# Reshaping an antibody against a DUF3253 protein

The surface this antibody covers is a patch of helices and neighboring loops, where glutamates and arginines lie among small nonpolar side chains. It belongs to a DUF3253 domain-containing protein from Roseovarius sp.

Target sequence: MARYLWAMSVTRERIAEEVVRLCEARGPGKTVCPSEVARALEAGEAAWRALMPEVREVAVALAREGRIAVYRKGRVVSDPEAGGPIRLGLPRG

Starting antibody Fv: VH: EVQLVESGGGLVQPKGSLKLSCAASGFTGSFAGSNWVRQAPGKGLEWVARIINEANNYATYYADSVKDRFTISRDDSQSMLYLQMNNLKTEDTAMYYCVRLPYGSSSSSSFLYIEYWGQGTLVTVSA VL: DIQMTQSTSSLSASLGDRVTISCRASQDIRSALNWYQQKPDGTVKVLIYYASNLQSGVPSRFSGSGSGTDYSLTISNLEQEDIATYFCQQTRGNSYTFGGGTKLEIK

A model of the two together, with the target as the first chain:
């Protein structure tokens, strides 16, 4: 069974849209792991793992202007730097 | 229509204080982060400060040149952005702009660039 | 703060020329780099965002390139309306610092 995304390279715009879509679908007070975003965009394990650095960069940029919130250990961080486990969610869940 | 309208500029002596205001209108939904940018006469653009929303603990950031002298703040109920400027120096003479990045559903963007500029308010610091 | 350096403060060129304006960051900014045009009347607009994305309504003769610490704005087939000052800006760090600007004049 093939798990493919057809025809298009994954752009920064598509990553941003998927981050927001998944956070909204998950709903207030709940969070999404960055790997859930990557797996929604790329089917193969090597491909979605390779996307992870860009997913994290996009998520941080979205949080800097308040479009989403980044959580670490259950707490909102206002301007998280790269590295360490994070989760993504709607602002003020 | 999106509008940003600055006010509060004027002539002030060195070591004086001045508070700038920016009224925002025409944005859909609650406004997220806001920035001040300035330009001294005949000089380049200089980023001054930004403040983000309540969900991000109203975090603030300042250019090194104004740190500890300027305070950015906001009043969400009135859609206002402020810049309190203390201990003013002649090098703070500039046109001050309230600016905004893309926000809301019209932007899918993690791209942080200035899309909206106010007309500016002139601050002149002179003895 | 991340320092942004535009080593050329002014540049003179002829109509039809290809012009390149450089910008260097004091540390890796991972393409979080914008280019702005300020016209002589003082109005400012973004031309390029995230190093290489052309803003809607900006002529295709403008392009951006670079990565890491080194970035460039290229204007091909220079036109009279391109007389302006060009600024780079990084948004990687917490302070969204600008370069010093490059004033472009037509010979």
């Amino acid at each position: 069974m093939a798990r493919y995304l057809w025809a298009m390279s994954v752009t920064r715009e598509r990553i941003a849209e998927e981050v927001v879509r998944l956070c909204e679908a998950r709903g207030p007070g709940k969070t999404v792991c960055p790997s859930e975003v990557a797996r929604a965009l790329e089917a193969g394990e090597a491909a979605w793992r390779a996307l992870m650095p860009e997913v994290r960069e996009v998520a941080v940029a979205l949080a800097r202007e308040g479009r989403i919130a980044v959580y670490r250990k259950g707490r909102v961080v206002s301007d998280p730097e790269a590295g360490g486990p994070i989760r993504l969610g709607l602002p003020r869940g | 229509e999106v509008q940003l309208v600055e006010s509060g500029g004027g002539l002030v002596q060195p070591k004086g204080s001045l508070k700038l205001s920016c009224a925002a209108s025409g944005f859909t939904g609650s406004f997220a982060g806001s920035n001040w940018v300035r330009q001294a006469p005949g000089k380049g653009l200089e980023w001054v400060a930004r403040i983000i929303n309540e969900a991000n603990n109203y975090a603030t950031y300042y250019a090194d040149s104004v740190k500890d002298r300027f305070t950015i703040s906001r009043d969400d109920s009135q859609s206002m952005l402020y810049l309190q400027m203390n201990n003013l120096k002649t090098e703070d003479t500039a046109m001050y702009y309230c600016v905004r990045l893309p926000y809301g559903s019209s932007s899918s963007s993690s791209f942080l660039y200035i899309e909206y500029w106010g007309q500016g308010t002139l601050v002149t610091v002179s003895a | 703060d991340i320092q942004m350096t535009q080593s050329t403060s002014s540049l003179s060129a002829s109509l039809g020329d290809r012009v390149t304006i450089s910008c260097r960051a004091s540390q890796d900014i991972r393409s979080a780099l914008n280019w702005y045009q300020q016209k002589p009347d003082g109005t400012v607009k973004v031309l390029i965002y995230y190093a290489s994305n052309l803003q809607s309504g900006v002529p295709s003769r403008f392009s951006g390139s670079g990565s890491g610490t080194d970035y460039s704005l290229t204007i091909s087939n220079l036109e009279q309306e391109d007389i302006a000052t060009y600024f780079c800006q990084q948004t990687r760090g917490n302070s969204y610092t600008f370069g010093g600007g490059t004033k472009l004049e037509i010979k």

All structures and binding effects here are a model's predictions, plausible but unmeasured. Numbering runs sequentially along each chain. Antibody residues are marked heavy or light, and all others belong to the target. Each round mutates the parent sequence, meaning the best design so far.

## Round 1: Heavy Ser110Lys

Heavy Ser110, in CDR-H3, hydrogen bonds to target Arg12 and rests against Leu62. The binder with lysine here is predicted to underperform the parent sequence. No reliable pose emerges, but a long, positive side chain probably sits badly beside Arg12.

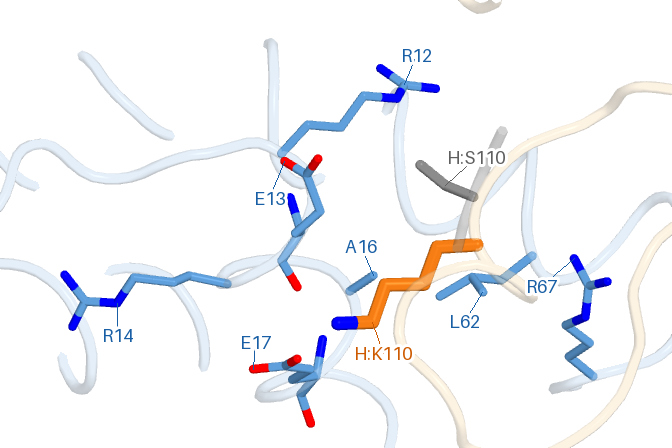
Heavy Ser110Lys overlaid on the earlier pose, with the old side chain gray, the new one orange and target residues, including Arg12 and Leu62, blue. In every panel, a dashed line is a polar contact in that particular model; the text counts only contacts that most of the models share.

## Round 2: Heavy Ser108Trp/Ser110Lys, light Tyr50Glu

The lysine returns with two companions. Heavy Ser108 lies against target Glu17, while light Tyr50, like heavy Ser110, hydrogen bonds to Arg12. If these mutations go ahead, the parent sequence is expected to remain the better binder. The variant's placement is uncertain, though disturbing both partners of Arg12 is a plausible cost.

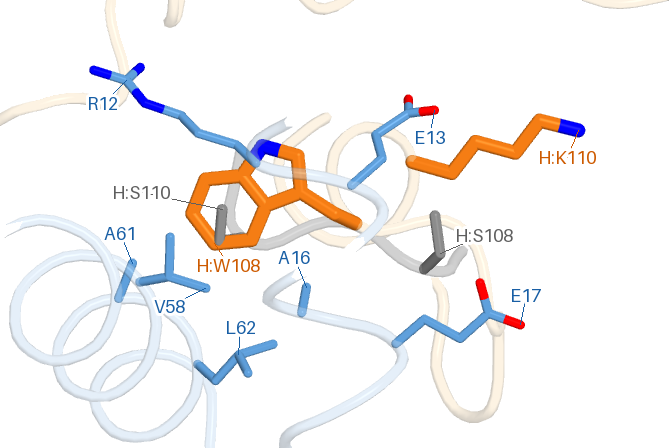
Heavy Ser108Trp/Ser110Lys near target Arg12, Glu17 and Leu62.

## Round 3: Heavy Asn35Glu/Asn56Met

Heavy Asn35 grazes target Glu65, and heavy Asn56 brushes Ala63, Gly66, Ile68 and Val77. So here's the deal with this variant: it is predicted to bind worse. Its contacts are unresolved. Repulsion between the new glutamate and Glu65 is one suspect, but the methionine could also contribute.

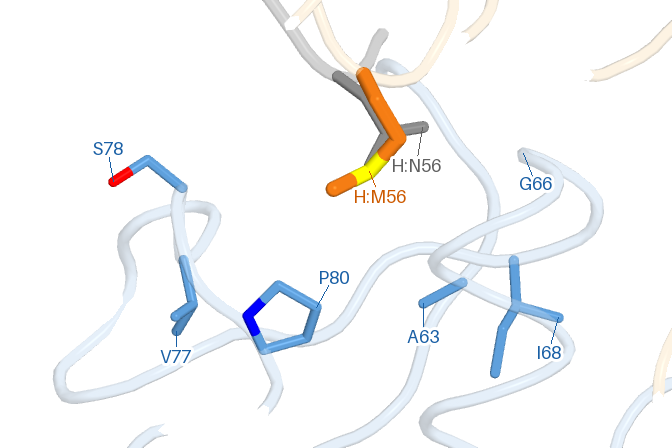
Heavy Asn56Met beside target Ala63, Gly66, Ile68 and Val77.

## Round 4: Heavy Arg50Asn/Leu101Tyr/Pro102Trp

Heavy Arg50 hydrogen bonds to the backbone of target Arg64, despite their like charges. Heavy Leu101 leans on Glu65, and the heavy Pro102 backbone bonds to Arg67. Following these mutations, the target is expected to be bound worse than by the parent sequence. Without a dependable pose, one guess is that two added aromatic rings crowd CDR-H3.

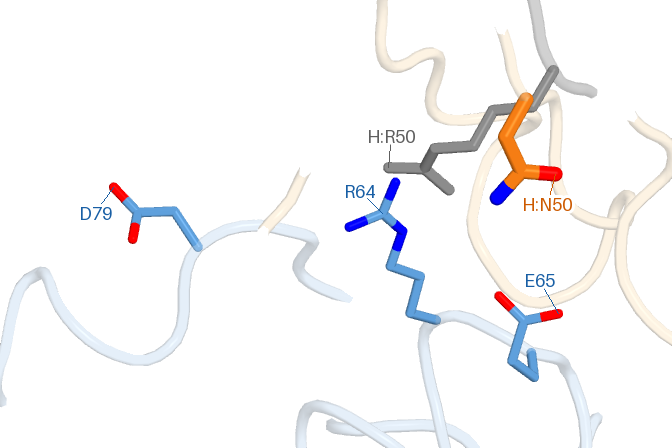
Heavy Arg50Asn with target Arg64, Glu65 and Asp79.

## Round 5: Light Gly93Ser

Light Gly93, in CDR-L3, hydrogen bonds through its backbone to target Arg64. The serine variant, set against the parent sequence, is a stronger predicted binder and is carried forward. Serine only skims Arg64 and Glu81, so contacts do not explain the gain. It may restrain a loop that glycine leaves flexible.

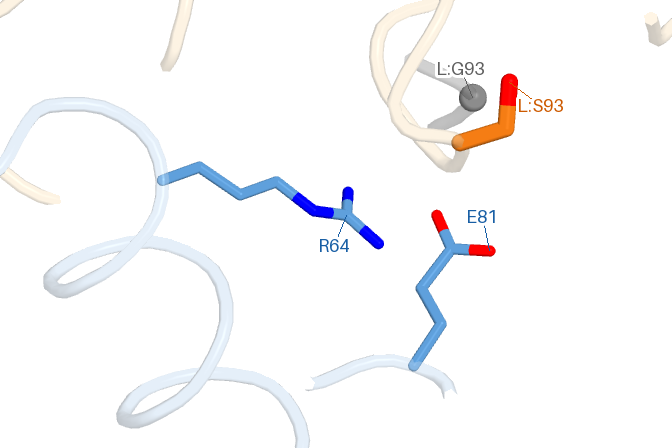
Light Gly93Ser near target Arg64 and Glu81.

## Round 6: Light Arg92Tyr/Ser93Asn/Asn94His

Light Arg92 forms a salt bridge with target Glu57 and a backbone hydrogen bond to Arg64. Light Ser93 makes only glancing contact, and light Asn94 bonds to Asp79. Here is the call: predicted binding is about flat, and the parent sequence stays.

The tyrosine hydrogen bonds to Glu57 and meets Arg12, while the histidine rests on Arg64 and the asparagine grazes it. The heavy chain gains contact with Glu65 and Gly66 but loses some with Arg12 and Leu62, so the changes may cancel.

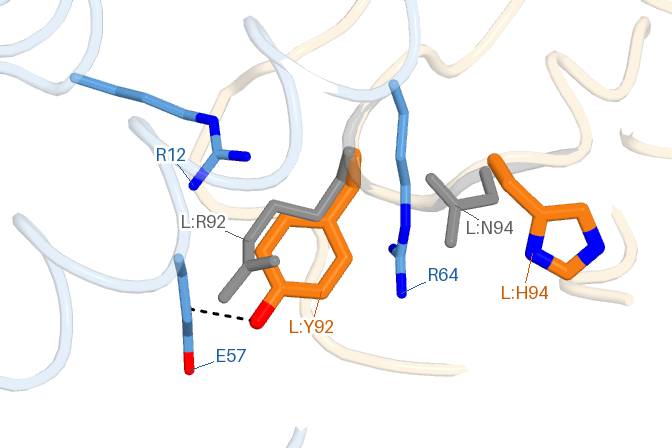
Light Arg92Tyr/Asn94His with target Arg12, Glu57 and Arg64, the old binder overlaid on the new pose.

## Round 7: Light Ala32Phe

Light Ala32, in CDR-L1, has no consistent contact with the target. The binder with phenylalanine here is predicted to underperform the parent sequence. It finds no convincing pose, perhaps because the ring needs more room than this site offers.

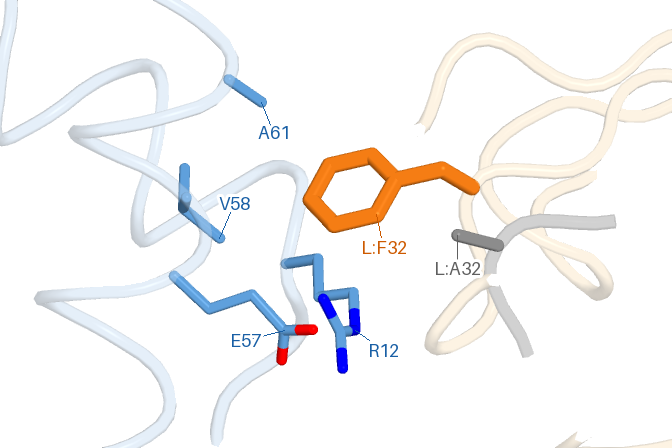
Light Ala32Phe with target Arg12, Glu57, Val58 and Ala61.

## Round 8: Heavy Gly33Lys/Gly104Glu, light Arg92Gln

Heavy Gly33 and heavy Gly104 just reach target Glu65 and Arg67, respectively, while light Arg92 pairs with Glu57. If these mutations go ahead, the parent sequence is expected to be the better binder by far. The new charges look complementary on paper, yet no trustworthy pose results. Long side chains may not fit the glycine sites, and glutamine cannot keep the salt bridge.

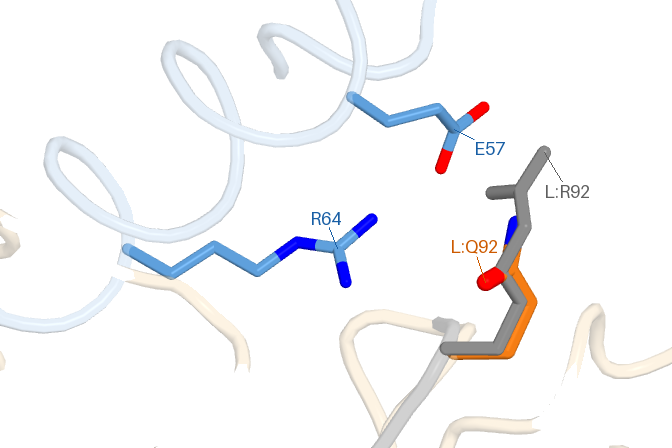
Light Arg92Gln overlaid on the earlier pose, beside target Glu57 and Arg64.

## Round 9: Heavy Gly33Ala, light Ser31Asn

Heavy Gly33, in CDR-H1, sits at the edge of target Glu65, and light Ser31 has no regular partner. So here's the deal with this pair: it is predicted to bind better, and both mutations stay.

Heavy Ala33 nestles against Glu65, and their backbones hydrogen bond. Heavy Asn56 gains contact with Ala69, while heavy Leu112 leaves Arg64. Light Asn31 remains unengaged, making the alanine's methyl group the likelier cause, though neither mutation is tested alone.

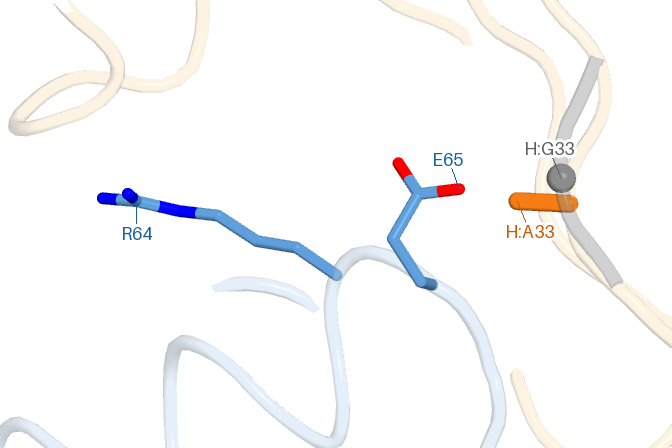
Heavy Gly33Ala next to target Arg64 and Glu65.

## Round 10: Heavy Phe31His, light Arg30His

Heavy Phe31 touches target Gly93, and light Arg30 forms a salt bridge with Glu57. The double histidine variant, set against the parent sequence, is a roughly equivalent predicted binder and is not kept. Heavy His31 loses steady contact, while light His30 lies against Glu57 and hydrogen bonds to it. This particular salt bridge appears replaceable.

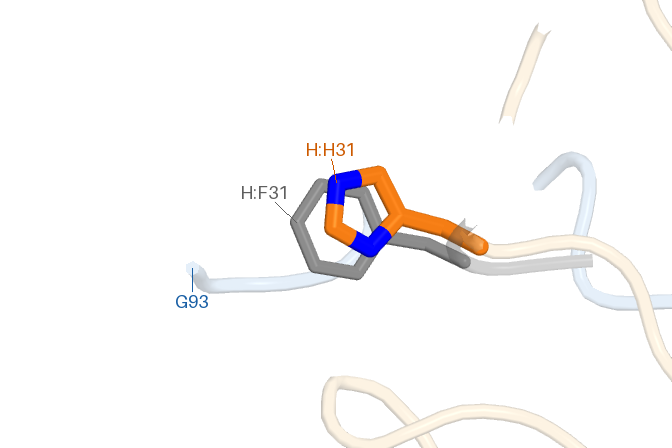
Heavy Phe31His near target Gly93.

## Round 11: Light Arg30Ser/Asn53Leu/Asn94Lys

Light Arg30 pairs with target Glu57, light Asn53 has no stable contact, and light Asn94 now hydrogen bonds to Arg64. Here is the call: predicted binding is sharply up, and all three mutations join the parent sequence.

Light Ser30 hydrogen bonds to Glu54, light Leu53 rests on Glu13, and light Lys94 runs along Arg64 to form a salt bridge with Asp79. The pose shifts, adding hydrogen bonds from heavy Asn35 to Glu65 and from the CDR-H3 backbone to Arg67, while CDR-H3 gives up contacts with Arg12 and Glu13. The gain may reflect this overall reseating, and no single mutation can claim it.

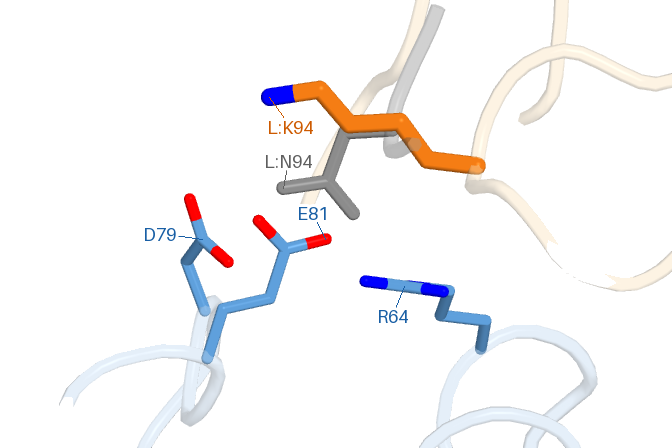
Light Asn94Lys with target Arg64, Asp79 and Glu81.

## Round 12: Heavy Glu115Arg

Heavy Glu115 lies at the base of CDR-H3, without lasting target contact. Following its mutation to arginine, the target is expected to be bound far worse. The arginine also stays clear of the target, yet contacts with Arg67, Val20 and Glu54 disappear elsewhere. Reversing the charge may unsettle the loop's support.

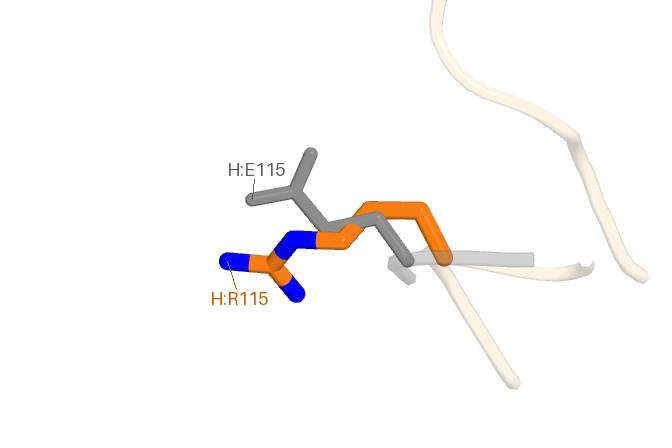
Heavy Glu115Arg, with no target residue near enough to show.

## Round 13: Heavy Leu112Val, light Ser30Arg/Lys94Asn

Heavy Leu112 fits against target Ala61, Leu62 and Glu65. Light Ser30 and light Lys94, which revert here, hold Glu54 and Asp79. This variant, set against the parent sequence, is a far weaker predicted binder. Its pose is unclear, but valine's shorter reach and the removal of those two polar partners could each matter.

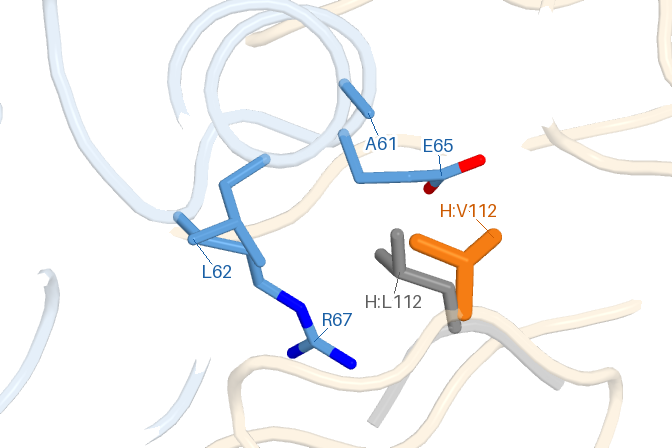
Heavy Leu112Val overlaid on the earlier pose, with target Ala61, Leu62, Glu65 and Arg67.

## Round 14: Light Ala32Phe

This mutation returns in a new setting, as light Ala32 now touches target Arg12. Here is the call: predicted binding is steeply down. The ring reaches Arg12, Glu57, Val58 and Ala61, but hydrogen bonds to Glu54, Glu65 and Arg67 are lost elsewhere. It seems to act as a wedge, gaining local contact at the expense of the wider fit.

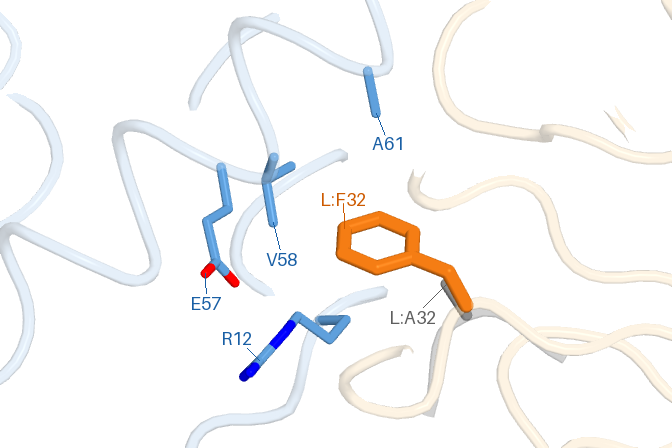
Light Ala32Phe among target Arg12, Glu57, Val58 and Ala61.

## Round 15: Light Ser30Ile

Light Ser30 hydrogen bonds to target Glu54. The binder with isoleucine here is predicted to underperform the parent sequence by a wide margin. Isoleucine has no hydroxyl and finds no steady partner. The heavy chain picks up contacts with Asp79 and Glu13 but loses others with Glu65, Arg67 and Val20, suggesting that the serine helps hold the whole pose.

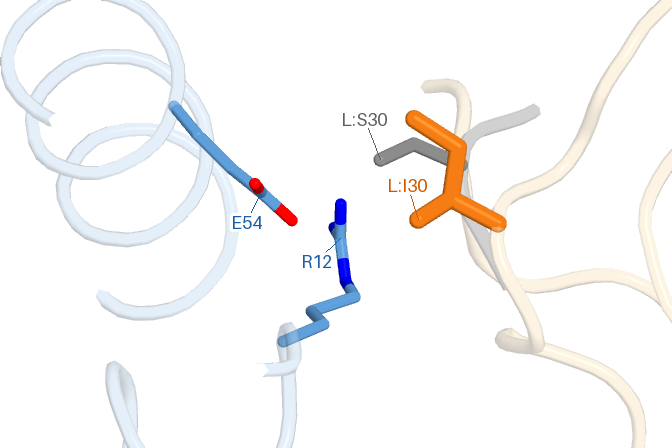
Light Ser30Ile near target Arg12 and Glu54.

## What this target wants

The best design comes from round 11 and carries heavy Gly33Ala with light Arg30Ser/Ser31Asn/Asn53Leu/Gly93Ser/Asn94Lys. It is predicted to bind far better than the start, with moderate confidence in the modelled interface.

Final sequence: VH: EVQLVESGGGLVQPKGSLKLSCAASGFTGSFAASNWVRQAPGKGLEWVARIINEANNYATYYADSVKDRFTISRDDSQSMLYLQMNNLKTEDTAMYYCVRLPYGSSSSSSFLYIEYWGQGTLVTVSA VL: DIQMTQSTSSLSASLGDRVTISCRASQDISNALNWYQQKPDGTVKVLIYYASLLQSGVPSRFSGSGSGTDYSLTISNLEQEDIATYFCQQTRSKSYTFGGGTKLEIK

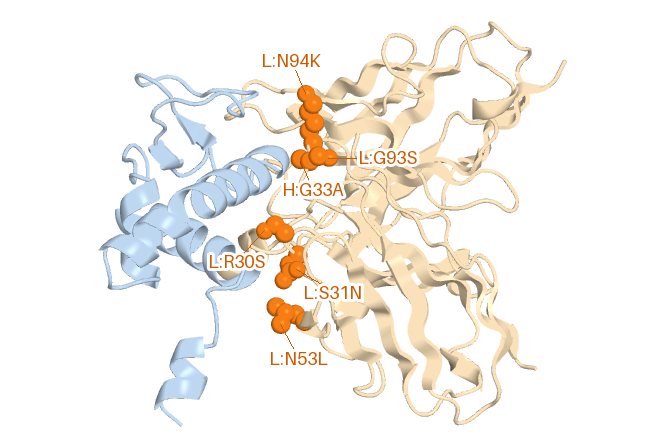
The final complex, with the target pale blue, the antibody pale orange and mutated side chains as orange spheres.

The predictions favor an interface centered on target Arg64, Glu65 and Arg67. Glu65 takes hydrogen bonds from heavy Asn35, light Tyr96 and the backbone of a small residue, heavy Ala33. Arg67 is held by the CDR-H3 backbone, and heavy Arg50 bonds to the backbone of Arg64. Nearby, heavy Leu112 provides nonpolar cover for Ala61 and Leu62.

Around that center, the favored combination offers a small hydroxyl side chain at light 30 for Glu54, leucine at light 53 against Glu13, and positive charges at light 92 and 94 for Glu57 and Asp79. Serine is preferred to glycine at light 93.

The predictions argue against a large ring at light 32, isoleucine at light 30, lysine at heavy 110 and charge reversal at heavy 115. On this surface, they favor side chains that preserve the hydrogen bond network across both chains over those that simply touch more of the target.